Side-chain replacements in a minibinder against a bacterial CheX-like protein

The surface covered by the binder consisted mainly of exposed strands and adjoining loops, bordered by helices, on a bacterial chemotaxis phosphatase CheX-like domain-containing protein. Every statement about binding here came from a computed assessment of the interface, and the structures were likewise predicted, not measured.

Target sequence: MDTATIDLQQIGADIWAAILGLDLKPSHTRDQHDPAERVVTGCVQITGDWSGAVTVQCAESLARQATALMFGSEPDEVTEDEISDTVGELANMTGGNVKSLLAGNCQLSLPAVTTGQNYSVHIPSAQVVDRVTADCDGELVVMTMLERRA

Starting design, 68 residues: QPPLTVRTKNAVIDADDPDASEEELAELARLLALGIPPIEVRGKDENGKDVTVFIPYVDGVDKLFRVN

This is the structural model for those sequences.
């Protein structure tokens, strides 16, 4: 199966519903987070017969809510490490599902999680091949699939 | 301007850090030779100065999704 048939929206929606009990819907109103917004980005790389990366990015407030749901606690009780673990796991599951649909033998990296505002995550030699913008409780979630080109 | 925070289970390599291990730098070089460059996070530090953080590839563990 080539990358054109991988449905990132459906993969994300299934994971968010199953893991968090949250409804991840297609968004048509926002394309990117505001630079002043604090966001959390989870990234995994895929290597082997296909090379690239998968990212999951959401507002820190939504990441905190998701963490609270995952740990069964209140949003103001979660730690920054717990938020990073949660978003890392979301990226890992998203990337794992993408990997499972790719032809050939591939390996998935450990997730890397970045939190801040007005930053970029660059995957050298890679081009975006799919970008999904979704809404969850009024917050933007962006999922991106990037292919490394030689 | 708020500081950039990077959290990763991977080792973050700062080439300017004198404590960077010879093993870590050698692994980075090997990955680069294989065409697997590090992820670059580009932002601002606590003083507003441009910074790039390099996050090398580390193999993950294939495992069943715990909820699935």
């Amino acid at each position: 199966m080539d990358t054109a048939t991988i449905d990132l929206q459906q993969i994300g929606a299934d994971i968010w519903a199953a893991i968090l009990g949250l409804d991840l819907k297609p968004s048509h109103t926002r394309d990117q987070h505001d630079p002043a917004e604090r966001v959390v980005t989870g990234c995994v790389q895929i290597t082997g017969d296909w090379s690239g990366a998968v990212t999951v990015q959401c507002a820190e407030s939504l990441a905190r809510q998701a963490t609270a749901l995952m740990f069964g606690s209140e949003p103001d009780e979660v730690t920054e490490d717990e938020i990073s673990d949660t978003v890392g796991e979301l990226a890992n599951m998203t990337g794992g599902n993408v990997k499972s649909l790719l032809a050939g033998n591939c390996q998935l990296s450990l997730p890397a999680v970045t939190t801040g505002q007005n930053y970029s995550v660059h995957i050298p030699s890679a081009q975006v091949v799919d970008r999904v913008t979704a809404d969850c409780d009024g917050e933007l979630v962006v999922m991106t699939m990037l292919e490394r080109r030689a | 301007q708020p500081p950039l925070t990077v959290r990763t289970k991977n080792a973050v390599i700062d080439a300017d850090d004198p404590d960077a291990s010879e093993e870590e730098l050698a692994e980075l070089a090997r990955l680069l030779a294989l065409g697997i460059p590090p992820i670059e996070v580009r932002g601002k530090d606590e003083n507003g100065k441009d910074v790039t953080v390099f996050i090398p590839y580390v193999d993950g563990v294939d495992k069943l999704f715990r909820v699935n």

At the start, the binder's first strand made backbone hydrogen bonds with target Val113 and Thr115, and its third strand with target Ser120 and His122. The loop after its fourth strand ran along target Gln107 to Leu110. Each replacement was made in the running best, initially the starting design, and was carried forward only if the prediction improved.

(1) K9F left predicted binding about the same. In a binder loop, Lys9 had only grazed target Asp85 and Leu110, whereas the phenylalanine rested against both and against target Pro111. Binder Arg7 also gained a salt bridge to target Asp85 and a hydrogen bond to the backbone of target Asp81. The added contacts brought no net advantage, and lysine was retained.

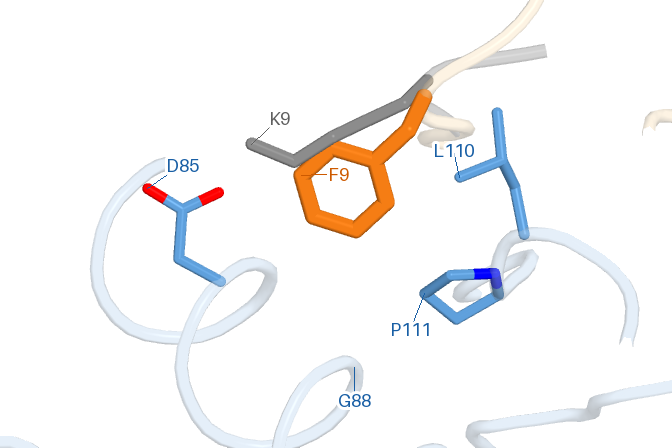
K9F is shown with target Asp85, Gly88, Leu110 and Pro111, with the old side chain gray, the new one orange and target residues blue. Each close-up shows one of several predicted models, with close polar atoms joined by dashes; the text follows the consensus of the predictions, so the two can differ.

(2) With E40L, the design was about as likely to bind, by the model. Glutamate and leucine at this third-strand position both made a backbone hydrogen bond to target His122 and lay against it and target Pro124, suggesting that the charge was dispensable. Binder Arg42 lost its contact with target His122 at no evident cost.

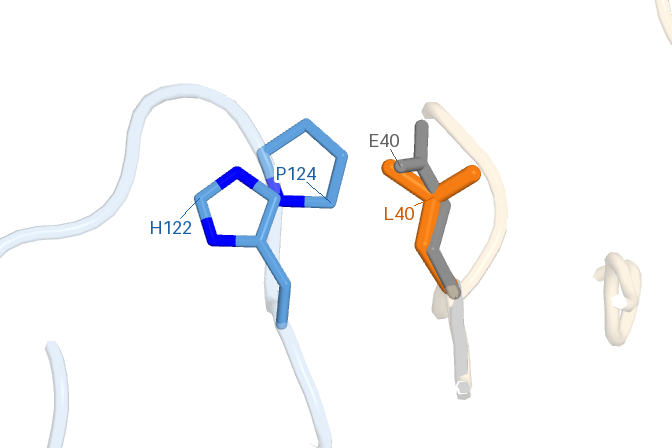
E40L is shown beside target His122 and Pro124.

(3) V41S made no appreciable difference to predicted binding. Binder Val41, in the third strand, had brushed target Thr114, Tyr119, Ser120 and Val121. Serine settled against target Thr114 and hydrogen-bonded to it, while binder Glu40 lost contact with target Pro124. The new bond may only have repaid the cost of taking a hydroxyl group out of water.

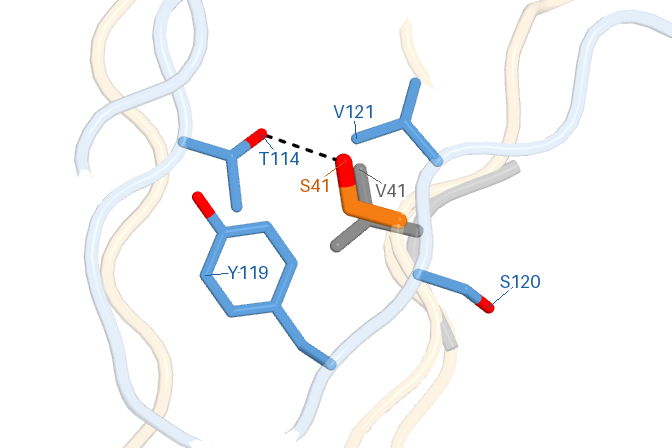
V41S is shown with target Thr114, Tyr119, Ser120 and Val121.

(4) Predicted binding was far weaker after I39Y. Binder Ile39 had projected from the third strand onto the target sheet at Cys43 and Gln45. With tyrosine, the binder could not be placed reliably, so its contacts were unknown. A long aromatic side chain with a polar tip probably did not fit the space that isoleucine had filled.

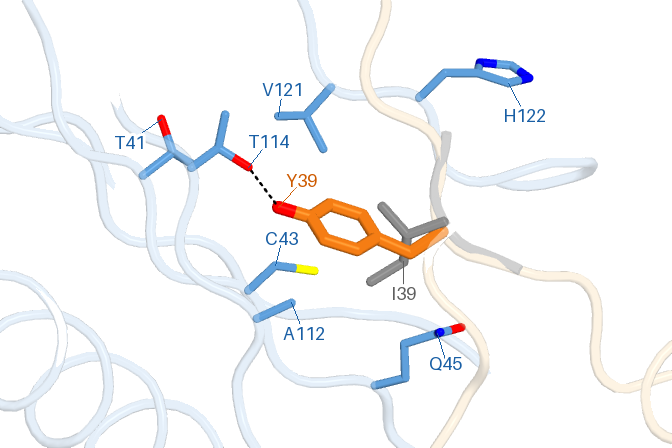
I39Y is shown among target residues including Cys43, Gln45, Thr114 and Val121.

(5) G60L made the design far less likely to bind, by the model. The backbone of binder Gly60, in a loop, had hydrogen-bonded to target Gln107 and to the backbone of target Leu108. No dependable arrangement of the complex emerged with leucine. Glycine adopts backbone angles that are costly for other residues, and the loop may have needed that freedom.

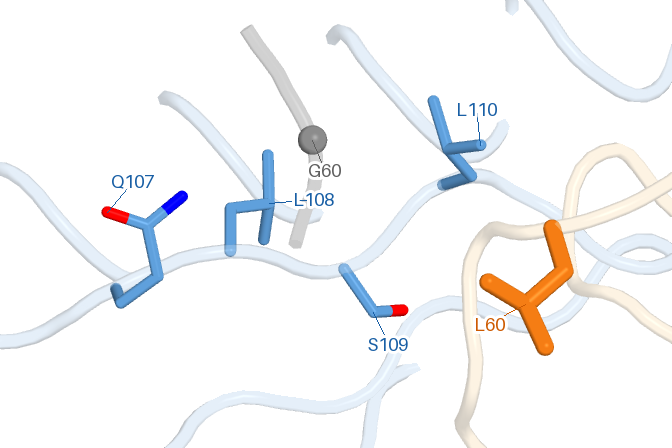
G60L, laid onto the earlier design's pose, is shown with target Gln107 to Leu110.

(6) V41W gave much weaker predicted binding. Valine had made only light contact with target Thr114 and Tyr119 to Val121, and the tryptophan design had no trustworthy position on the target. Since serine had been tolerated here, the likeliest explanation was a lack of room for the bulky indole ring.

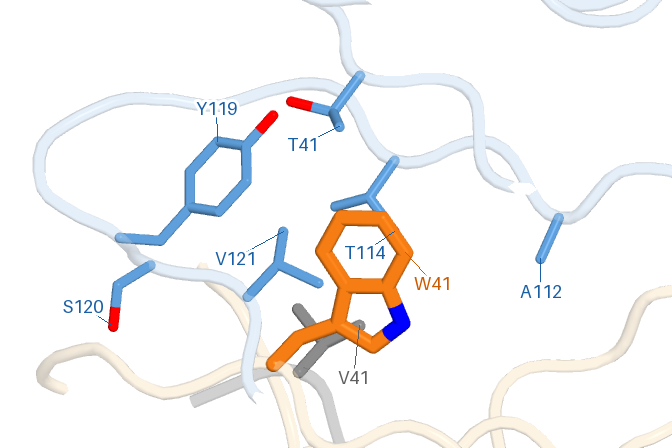
V41W is shown among target residues including Thr114, Tyr119 and Val121.

(7) After V67W, predicted binding was essentially unchanged. Binder Val67, in the fifth strand, had rested on target Ala18. Tryptophan found no lasting partner on the target, and binder Phe65 lost its contact with target Met93. These hydrophobic contacts near the binder's C terminus therefore appeared to contribute little.

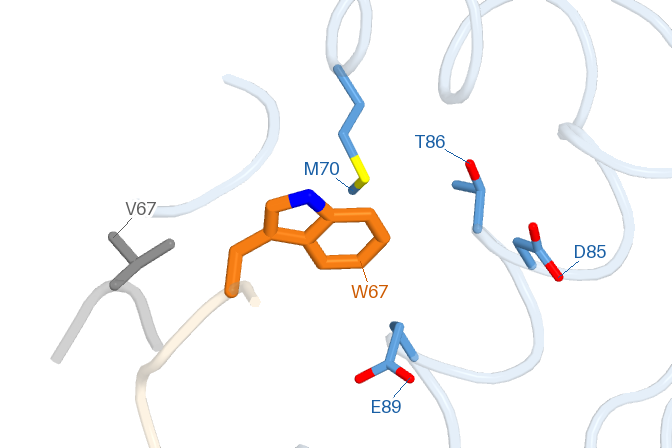
V67W is shown with target Met70, Asp85, Thr86 and Glu89, with the old binder laid onto the new pose.

(8) R42S left the design no more or less likely to bind, by the model. Serine preserved the third strand's backbone hydrogen bond to target Ser120 but gave up the arginine's contact with target His122. Strand pairing uses main-chain atoms, which could explain why the long, charged side chain was expendable.

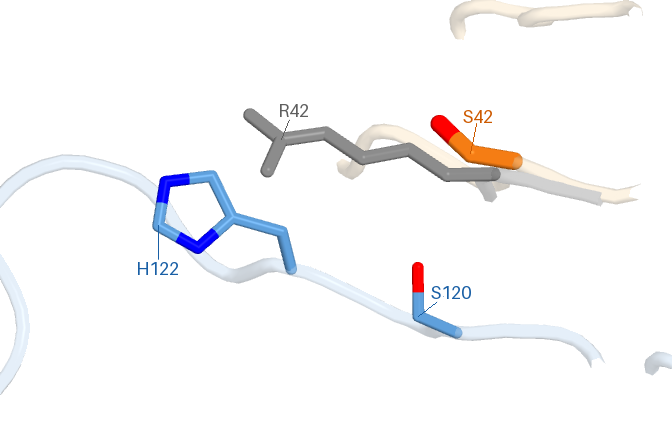
R42S is shown beside target Ser120 and His122.

(9) Predicted binding held about level with F65H. In the binder's fifth strand, Phe65 had lain against target Met93, whereas the more polar histidine only skimmed target Asn97. As in design 7, losing the methionine contact carried no clear penalty. The starting design remained the running best.

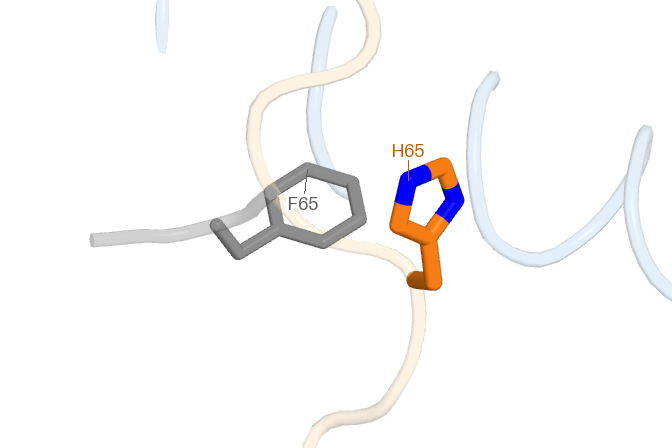
F65H is shown with the old binder laid onto the new pose and no target residue near enough to draw.

(10) F54L made predicted binding stronger. Neither phenylalanine nor leucine at this fourth-strand position touched the target consistently, so direct contacts did not explain the gain. The smaller side chain may have altered packing within the binder and thus how its strands were presented. This design became the running best, and Leu54 was carried forward.

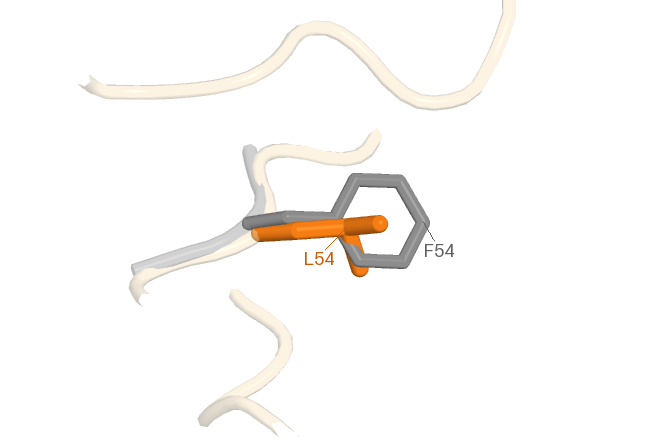
F54L is shown with no target residue near enough to draw.

(11) T5A, added to the Leu54 design, had little effect on predicted binding. Alanine kept the first strand's backbone hydrogen bond to target Thr115, suggesting that the threonine hydroxyl was unnecessary. Binder Arg7 gained packing against target Asp81, and binder Phe65 gained contact with target Ala18 and a hydrogen bond from its backbone to target Asn97, all without net benefit.

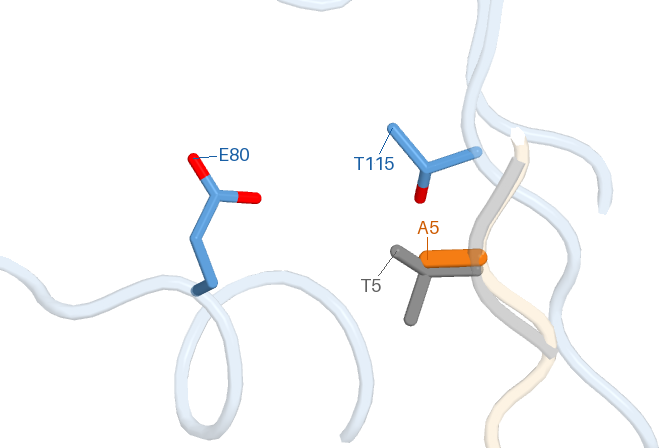
T5A is shown beside target Glu80 and Thr115.

(12) By the model, V58L made the design less likely to bind. Like valine, leucine in this binder loop lay against target Leu110 and paired with its backbone. The losses occurred elsewhere: binder Pro37, Glu40 and Asp59 no longer packed against target Arg148, Pro124 and Gln107, respectively. The longer side chain may have nudged the binder out of its earlier seating, and valine was retained.

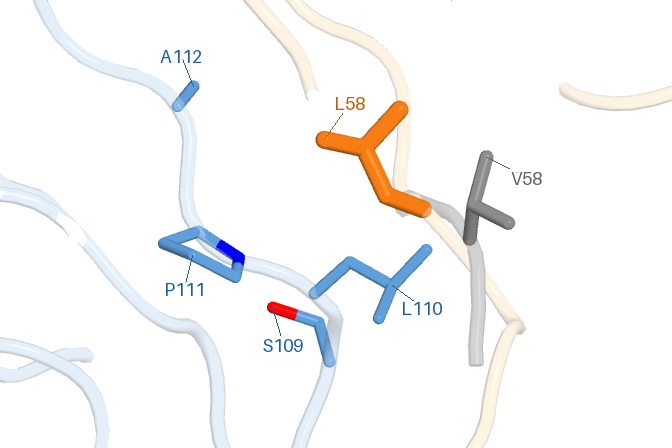
V58L is shown with target Ser109, Leu110, Pro111 and Ala112.

(13) I39Q resulted in far weaker predicted binding. In the running best, binder Ile39 contacted target Cys43, Gln45 and Ile123. Glutamine lay against target Cys43, Val121 and Ile123, a largely nonpolar setting that probably offered its amide little compensation for leaving water. Together with the tyrosine result, this suggested that the site favored a side chain both compact and hydrophobic.

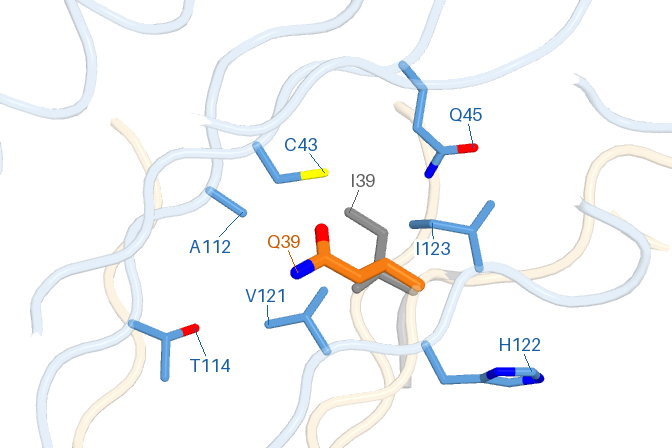
I39Q is shown among target residues including Cys43, Gln45, Val121 and Ile123.

(14) Predicted binding was weaker with D59G. Binder Asp59 had leaned on target Gln107, while glycine made only glancing contact with target Leu108 and Ser109. The neighboring binder Gly60 also lost its backbone hydrogen bond to target Leu108. Consecutive glycines may have left the loop too flexible to hold that pairing.

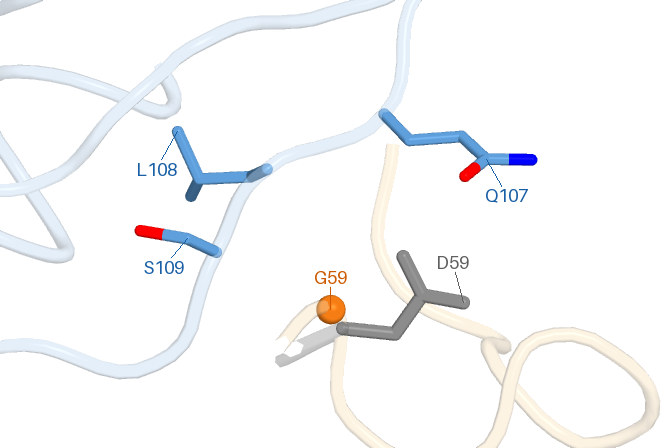
D59G is shown with target Gln107, Leu108 and Ser109.

(15) The T5V design was about as likely to bind as the running best, by the model. Valine, similar in shape to threonine but nonpolar, maintained the backbone hydrogen bond to target Thr115, and binder Phe65 picked up contacts with target Ile15 and Ala18. With threonine, alanine and valine faring alike, binder position 5 seemed to act through its main chain.

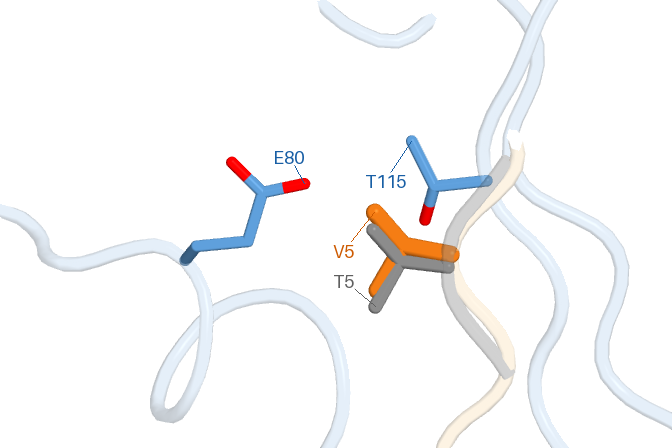
T5V is shown beside target Glu80 and Thr115.

(16) With D62H, predicted binding was far stronger. Binder Asp62, a loop residue, had formed a salt bridge with target Lys99 at the start but had no persistent target contact in the running best. Histidine lay against target Leu110, Pro111 and Ala112, a nonpolar stretch that plausibly suited a mostly neutral ring better than a carboxylate. The binder also shifted on the target. Its Gln1 replaced its Pro2 in packing against target Arg38 and hydrogen-bonded to that residue, and its Pro3 made a backbone hydrogen bond with target Gln117. Binder Ile36 and Pro37 parted from target Thr47 and Pro124, respectively. The gain could have reflected both the ring's contacts and the new seating. This design, carrying Leu54 and His62, became the running best.

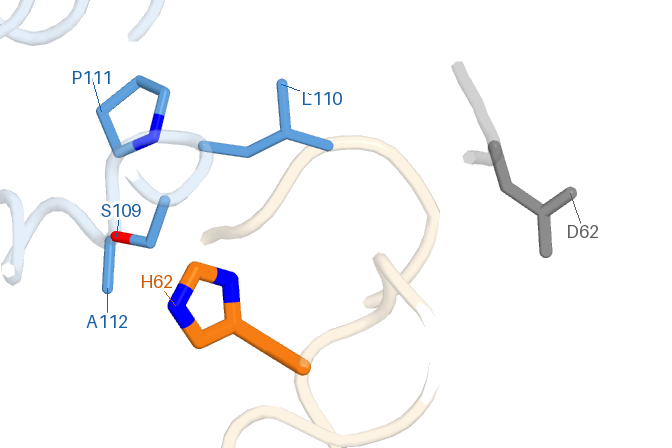
D62H is shown with target Ser109 to Ala112, with the old binder laid onto the new pose.

(17) R66K left the design much less likely to bind, by the model. Neither residue at this fifth-strand position engaged the target steadily, and the charge was conserved, so local contacts offered no explanation. Elsewhere, binder Gln1 and Pro3 lost their hold on target Arg38 and Gln117, while binder Ile36, Pro37 and Ile55 regained their starting contacts with target Thr47, Pro124 and Ala112. Arginine may have indirectly supported the shifted arrangement, and it was retained.

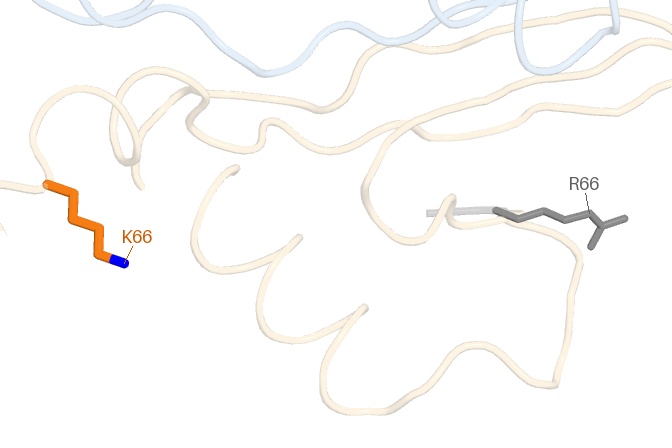
R66K is shown with the old binder laid onto the new pose and no target residue near enough to draw.

(18) T52I produced no clear change in predicted binding. Neither threonine nor isoleucine at this position in the binder's fourth strand kept in contact with the target. Both are beta-branched and suit a strand, which may explain the tolerance. The replacement was not carried forward.

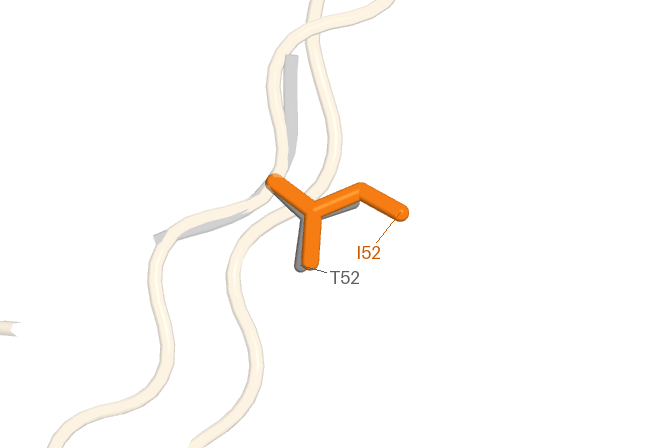
T52I is shown with no target residue near enough to draw.

The best design overall carried F54L and D62H. Its predicted binding was far stronger than that of the starting design, and its interface was modelled with confidence.

Final design: QPPLTVRTKNAVIDADDPDASEEELAELARLLALGIPPIEVRGKDENGKDVTVLIPYVDGVHKLFRVN

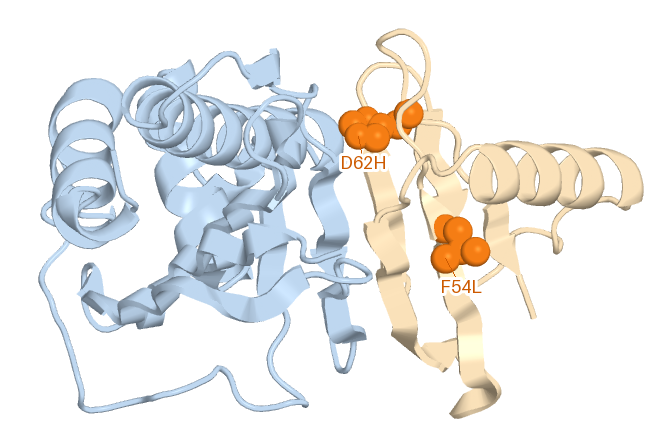
The whole final complex is shown with the target pale blue, the binder pale orange and the side chains that differ from the start as orange spheres.

Against this target, the predictions favored a binder whose first and third strands paired with the backbone at target Val113, Thr115, Ser120 and His122. Binder positions 5, 40 and 42 supplied much of that pairing and tolerated the side chains tried. Binder Arg7, salt-bridged to target Asp81, and binder Tyr57, against target Ser109 and Leu110, also belonged to the final interface but were never varied. The clearest side-chain preferences at the interface were a compact hydrophobic isoleucine at binder position 39, over target Cys43, Gln45 and Ile123, and histidine over aspartate at binder position 62, against target Leu110 to Ala112. Away from direct contact, the predictions favored binder Leu54 and Arg66.

The predictions disfavored tyrosine or glutamine at binder position 39 and tryptophan at position 41, where a small residue sufficed. They also disfavored the replacements tried at binder Val58, Asp59 and Gly60, although these were tested before the binder shifted and were not among its final contacts. Added contacts alone, as with binder Phe9 or Ser41, were not enough to strengthen predicted binding.